The target is an aminopeptidase from Halobacteria, or possibly one domain of it. The site is a mostly helical surface, with a stretch of strand and loop alongside, and the binder is a nanobody (VHH).

Target sequence: MSDDGTAPEGIDTDGLALTYEEHERLKSLLHGNRFRTIAYAERRYLVLGAGGDGDVADRRMRVYDRLESRPDATAFRLEDFELTPDELALWASLYEHLCDRATHVVLVVEDYEGGYVWEMGYLFHENVRGKVWVLKRTYDDEKTERTRYDNGMAASHLRLLENADRTHRWRDGDDLERALERVP

Starting nanobody: QVQLVESGGGLVQAGGSLRLSCAASGFTGKILAMHWYRQAPGKEREWVAAILFSGGSQHYADSVKGRFTISRDNAKNTVYLQMNSLKPEDTAVYYCNVNYKDSRGRMKEYWGQGTQVTVSA

Modelled complex:
Amino acid sequence: MSDDGTAPEGIDTDGLALTYEEHERLKSLLHGNRFRTIAYAERRYLVLGAGGDGDVADRRMRVYDRLESRPDATAFRLEDFELTPDELALWASLYEHLCDRATHVVLVVEDYEGGYVWEMGYLFHENVRGKVWVLKRTYDDEKTERTRYDNGMAASHLRLLENADRTHRWRDGDDLERALERVP
Amino acid sequence: QVQLVESGGGLVQAGGSLRLSCAASGFTGKILAMHWYRQAPGKEREWVAAILFSGGSQHYADSVKGRFTISRDNAKNTVYLQMNSLKPEDTAVYYCNVNYKDSRGRMKEYWGQGTQVTVSA
Repeated sequence: MSDDGTAPEGIDTDGLALTYEEHERLKSLLHGNRFRTIAYAERRYLVLGAGGDGDVADRRMRVYDRLESRPDATAFRLEDFELTPDELALWASLYEHLCDRATHVVLVVEDYEGGYVWEMGYLFHENVRGKVWVLKRTYDDEKTERTRYDNGMAASHLRLLENADRTHRWRDGDDLERALERVP
Repeated sequence: QVQLVESGGGLVQAGGSLRLSCAASGFTGKILAMHWYRQAPGKEREWVAAILFSGGSQHYADSVKGRFTISRDNAKNTVYLQMNSLKPEDTAVYYCNVNYKDSRGRMKEYWGQGTQVTVSA
């Protein structure tokens, strides 16, 4: 008797199910030392935002480093688990587990574009939404601000996550660190 | 360059005590946590205890709670496992494991070579 079921609802994987190999790898990751180390920290910061190289990624890395340096804390990113980009279902499943384990989800936003938009779907889940903190960039030029933030579906979704008490605006790197200080 | 050196294993009678040490060196990143695992002959490696470097919190498998204590010496970058009230079923090779962040912020792990603990009836 083979499995003919579908993936559980509530996972933003477009209904993708894990292969046997992906399921076994997920079990290995969840039972591994990295996940265990995260699970035991008192404050567990999942950091979201643009990856890769460049100034945007460097600013996200600074947020990551500062959160990691806090007492009884660890910061982590989905990239820390070294999945390949074509392992979408495994990425989505691990992401949900990381969101569930996090005490804070810290989203570093400089625009409503970029690859992290698919990650936002799970943040609306009721057990995650209340622990989302947004560090949102402000641009002095109104046209730039519109261009960065007024672009369709992503704008609608991100605005729903931006709670006034847990959204902090910043203009540059020094200001970003001050905004970060307001994340407990 | 990265090294974990376990020591303190040996032969002890049931009810006795041993103290294992794990000295870490050569890490260019930040150590997040150190773990002890053990592997008995013919069995899978099992987790025993962990200590987080950020706040020193300690965690134990149910099978060793109340008998084993993990601790840390920050000055020597060394972690200890004090094992009291040892039982024959505690016989295993004990491994130290470290989780650390490399210079790019990626979480990594590294294993020591292990130290033998033998508990005779």

Numbering runs sequentially along each chain, with no antibody scheme applied. All structures and outcomes here are computed, not measured, with each change judged by how a model rates the predicted interface. Every change is on the binder, and each design is compared with the running best, initially the starting nanobody.

## Design 1: CDR3 positions 97, 99 and 106

The changes are N97->P, N99->K and R106->S. N97 hydrogen-bonds to target N33, N99 rests against N33 and hydrogen-bonds to target T37, and R106 only grazes target R77, D80 and E82.

With these three, predicted binding weakens sharply. The model cannot place the binder reliably. Proline gives up a polar side chain and lysine brings positive charge near target R34, so either could be responsible, though none of the three is isolated.

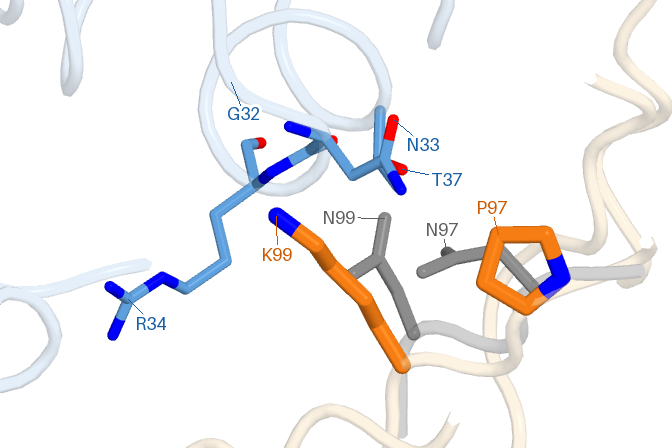
N99->K and N97->P overlaid on the earlier pose near target N33, R34 and T37, with old side chains gray, new ones orange and target residues blue. Throughout, dashed lines are the polar contacts of just the one model drawn; a bond that most other predictions lack is treated as absent in the text.

## Design 2: CDR1 position 35

H35->N replaces a histidine that lies against target N33 and R36 and hydrogen-bonds to target T37.

Introducing it greatly lowers predicted affinity, and no dependable pose emerges. Asparagine can hydrogen-bond too, but probably lacks the ring's reach and packing surface.

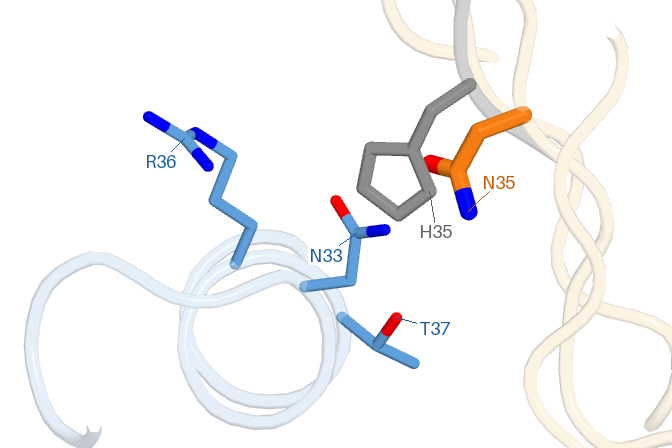
H35->N beside target N33, R36 and T37.

## Design 3: positions 54, 59 and 101

This combines S54->N and H59->K in CDR2 with K101->V in CDR3. S54 hydrogen-bonds to the target backbone at R70, D72 and A73, and H59 leans on target Y40. K101 forms a salt bridge with target E68 and hydrogen-bonds to target Y64 and the A75 backbone.

I'd call this set a heavy loser for predicted binding. The pose becomes uncertain. Valine cannot supply lysine's charge or hydrogen bonds, which makes it a suspect, but the other changes may contribute.

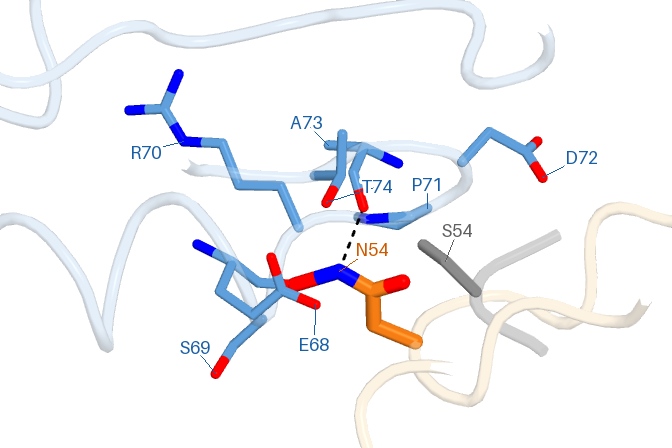
S54->N near the target stretch from E68 to T74.

## Design 4: CDR1 position 33

A33->I enlarges a binder alanine that sits against target T37.

Flag on A33->I: possible large affinity loss. There is no trustworthy pose to inspect, but isoleucine may be too bulky this close to the helix.

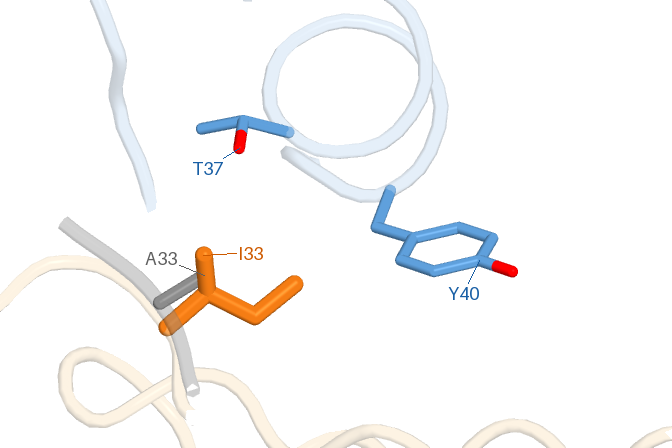
A33->I next to target T37 and Y40.

## Design 5: CDR1 position 33

A33->T swaps the same alanine, still against target T37, for a small residue with a hydroxyl.

With A33->T, modelled binding weakens, and the binder's placement is again unsure. The drop is milder than with isoleucine, consistent with limited room among the present neighbours.

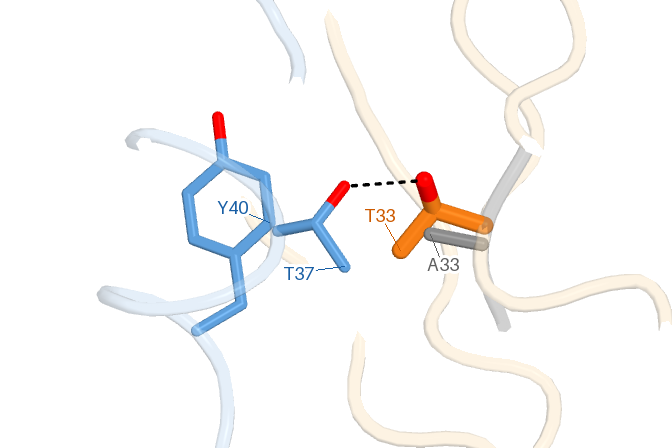
A33->T next to target T37 and Y40.

## Design 6: CDR2 position 55

G55->Y puts an aromatic ring where glycine just brushes target D72.

Introducing it lowers computed affinity a great deal, leaving no convincing pose. The loop may need glycine's flexibility or lack space for a ring.

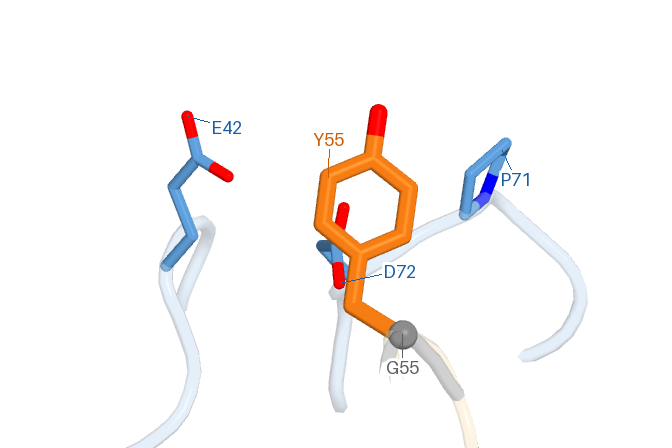
G55->Y overlaid on the earlier pose, near target E42, P71 and D72.

## Design 7: positions 33, 54 and 55

Here we have A33->G, S54->L and G55->R. A33 contacts target T37, S54 bonds to the target backbone at R70, D72 and A73, and G55 skims D72.

I'd call the trio a big loser in the prediction. The model settles on no reliable arrangement. Losing the serine hydroxyl and crowding CDR2 are plausible causes, as is losing alanine's methyl, and I can't separate them.

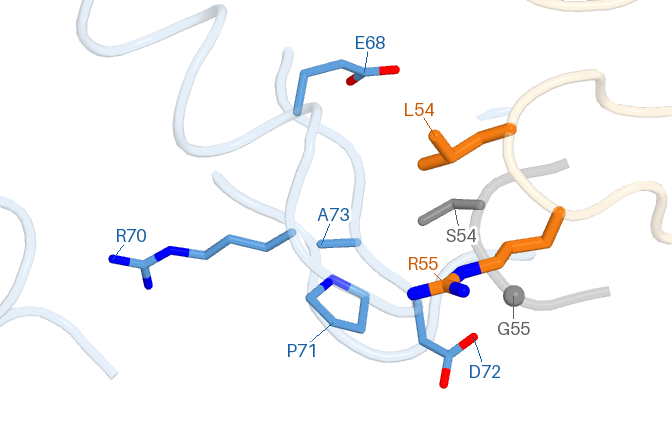
S54->L and G55->R near target R70, P71, D72 and A73.

## Design 8: CDR2 position 56

G56->L changes a glycine with no consistent target contact.

Flag on G56->L: possible affinity loss. The predicted pose is doubtful, and since glycine had no steady contact to lose, the contacts don't explain why.

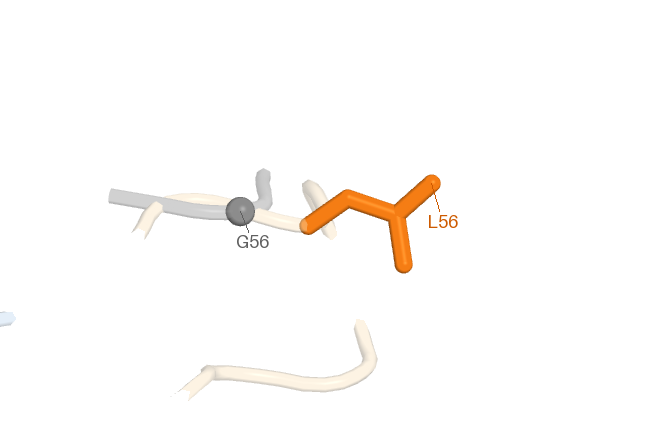
G56->L, with no target residue close enough to draw.

## Design 9: CDR2 position 56

G56->P puts a rigid ring at that same non-contacting position.

With G56->P, predicted binding holds roughly steady. Proline only brushes target D72. Its tolerance suggests that leucine's problem is something other than lost flexibility. The starting nanobody remains the running best.

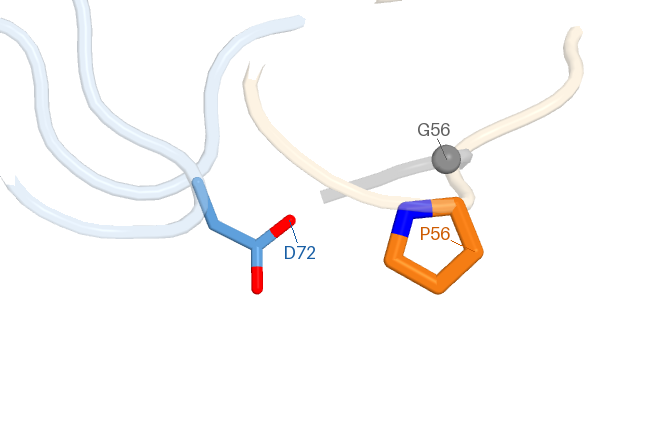
G56->P near target D72.

## Design 10: CDR2 position 52

L52->M replaces a leucine nestled against target Y40 and A41.

Introducing it raises predicted affinity substantially. Methionine lies against target T37 and Y40, while binder L32 and N99 gain packing on T37 and binder N97 on target N33. A flexible, unbranched chain probably lets the surrounding loops settle closer to the helix. This becomes the running best.

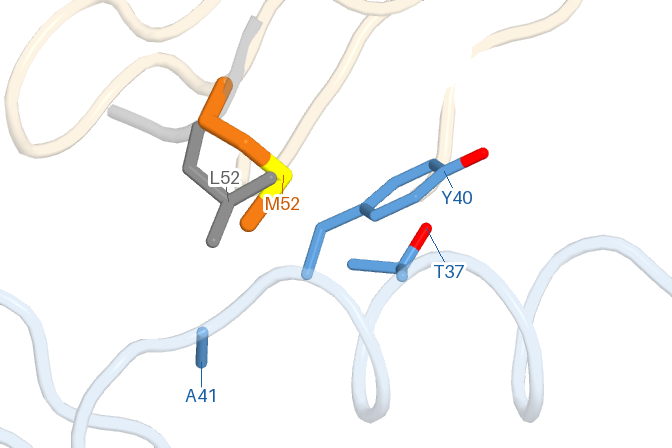
L52->M among target T37, Y40 and A41.

## Design 11: positions 55, 108 and 109

G55->S in CDR2 joins K108->F and E109->D in CDR3. G55 grazes target D72, K108 forms a salt bridge with target E82, and E109 hydrogen-bonds to target N33.

I'd call this combination a loser for modelled binding. S55 now meets D72, and D109 touches N33 and pairs with target R34, but F108 finds no steady partner. Binder S54 also loses its bond to the D72 backbone, and binder N97 its packing on N33. Those losses and the missing E82 salt bridge may outweigh the gains. None of these changes is kept.

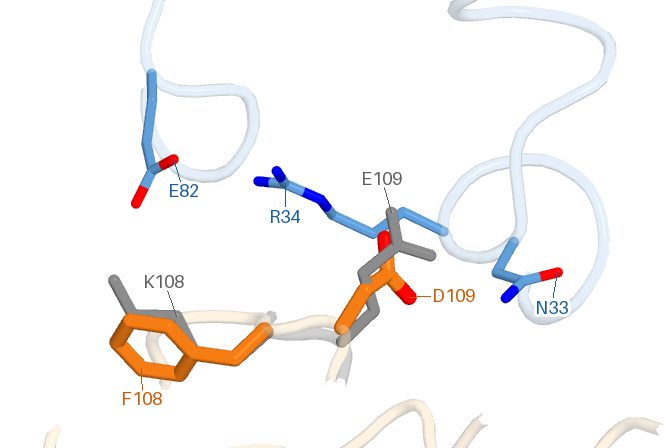
E109->D and K108->F with target N33, R34 and E82.

## Design 12: positions 30, 99 and 107

The changes are K30->N in CDR1, plus N99->L and M107->W in CDR3. In the running best, K30 pairs with target E68 and bonds to its backbone. N99 contacts target N33 and hydrogen-bonds to T37. M107 lies against target R34, I38 and D80, with a backbone hydrogen bond to R34.

Flag on this set: possible affinity gain. N30 has no steady contact, and L99 rests on target R34 and T37. W107 keeps methionine's contacts, extends to target T37, T74 and F76, and hydrogen-bonds to Y64 and D80. Binder L32, A33 and N97 lose some packing. The large ring filling the space between helix and strand is my guess at the cause, though no design tests it alone. All three changes enter the running best.

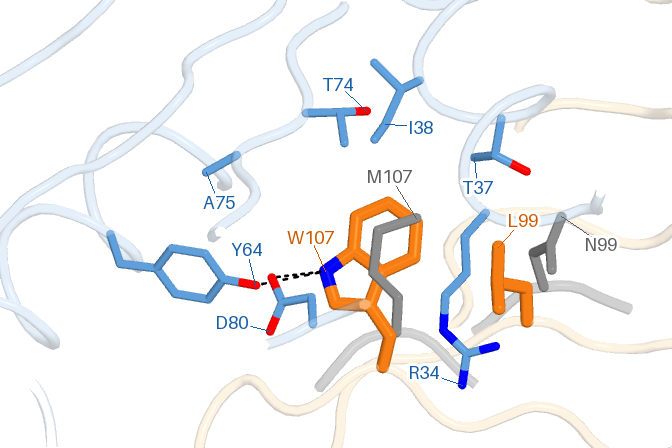
M107->W and N99->L among target R34, T37, I38, Y64, T74 and D80.

## Design 13: positions 32, 99 and 106

This one has L32->V, L99->R and R106->K. L32 lightly touches target T37 and E68, L99 sits on target R34 and T37, and R106 skims target R77 and D80.

With these changes, predicted binding falls steeply, and the pose is no longer credible. As in design 1, position 99 gains positive charge near target R34, which could be repulsive. Both designs also change R106, however, so the cause stays open.

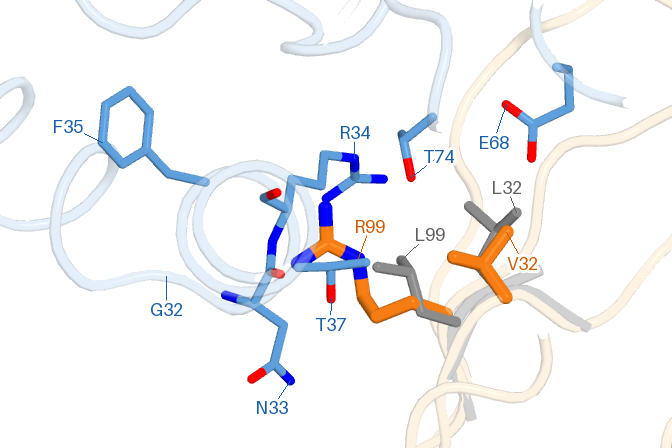
L99->R and L32->V overlaid on the earlier pose, near target N33, R34, T37 and E68.

## Design 14: CDR1 position 33

A33->T returns, now in a binder whose alanine makes only glancing contact with target T37.

Introducing it here raises predicted affinity. T33 hydrogen-bonds to target T37 and lies against T37 and Y40, and binder A50 gains contact with Y40. In exchange, binder H35 loses its bond to T37, M52 its packing on T37, and W47 its packing on Y40. The same change hurt in design 5, so the intervening changes may have opened room for it. This is the new running best.

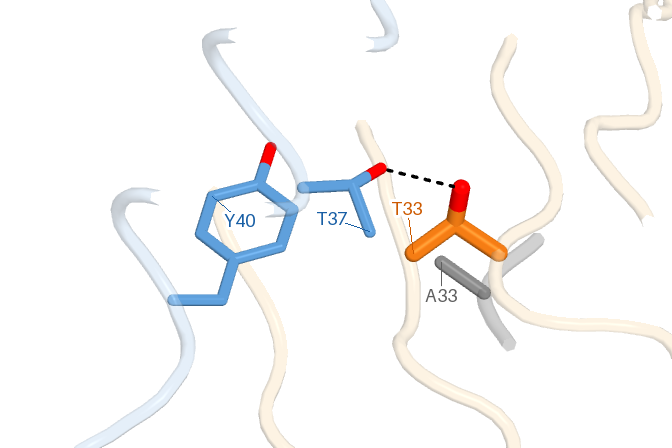
A33->T with target T37 and Y40.

## Design 15: CDR2 position 50

A50->S adds a hydroxyl to an alanine touching target Y40.

I'd call it neutral for predicted binding. Serine keeps that contact and hydrogen-bonds to Y40, but binder H35 loses its bond to target N33 and its packing on R36, while binder W107 slips off target T74. These effects may cancel, and the change is not kept.

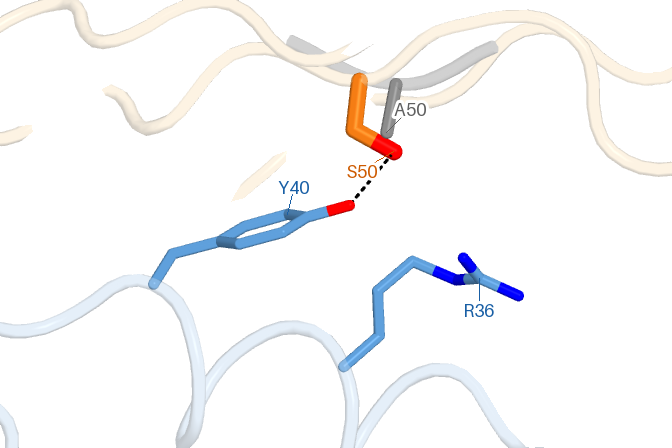
A50->S near target R36 and Y40.

## What the predictions favor

The overall best is design 14, carrying K30->N, A33->T, L52->M, N99->L and M107->W. It is predicted to bind far better than the start, with a confidently modelled interface.

Final sequence: QVQLVESGGGLVQAGGSLRLSCAASGFTGNILTMHWYRQAPGKEREWVAAIMFSGGSQHYADSVKGRFTISRDNAKNTVYLQMNSLKPEDTAVYYCNVLYKDSRGRWKEYWGQGTQVTVSA

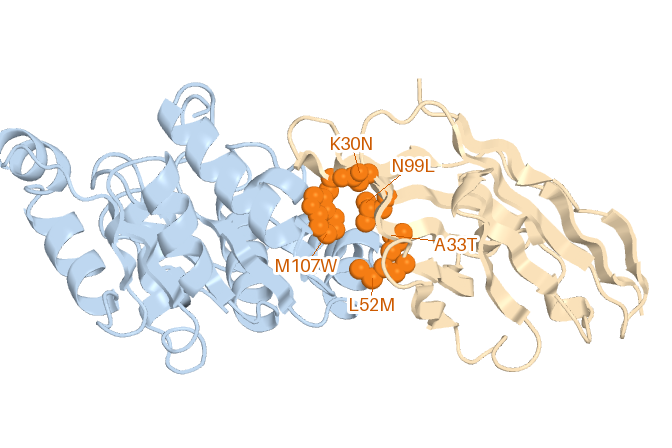
The whole final complex, target pale blue and binder pale orange, with side chains that differ from the start as orange spheres.

The predictions favor close coverage of the target helix from N33 to Y40. Target N33 takes hydrogen bonds from binder H35, Y37, N97 and E109. Target T37 and Y40 suit moderately sized side chains: flexible methionine at binder 52, leucine at 99 and, given suitable neighbours, threonine at 33.

Beside the helix, the favored design has a large aromatic at binder 107, reaching target I38, T74 and F76. It also keeps complementary charges, with binder K101 at target E68, K108 at E82 and E109 at R34.

The single changes argue against asparagine at binder 35 and bulky residues at 33, 55 and 56. More tentatively, since the evidence comes from combinations, avoid positive charge at 99 and replacing S54, K101 or K108.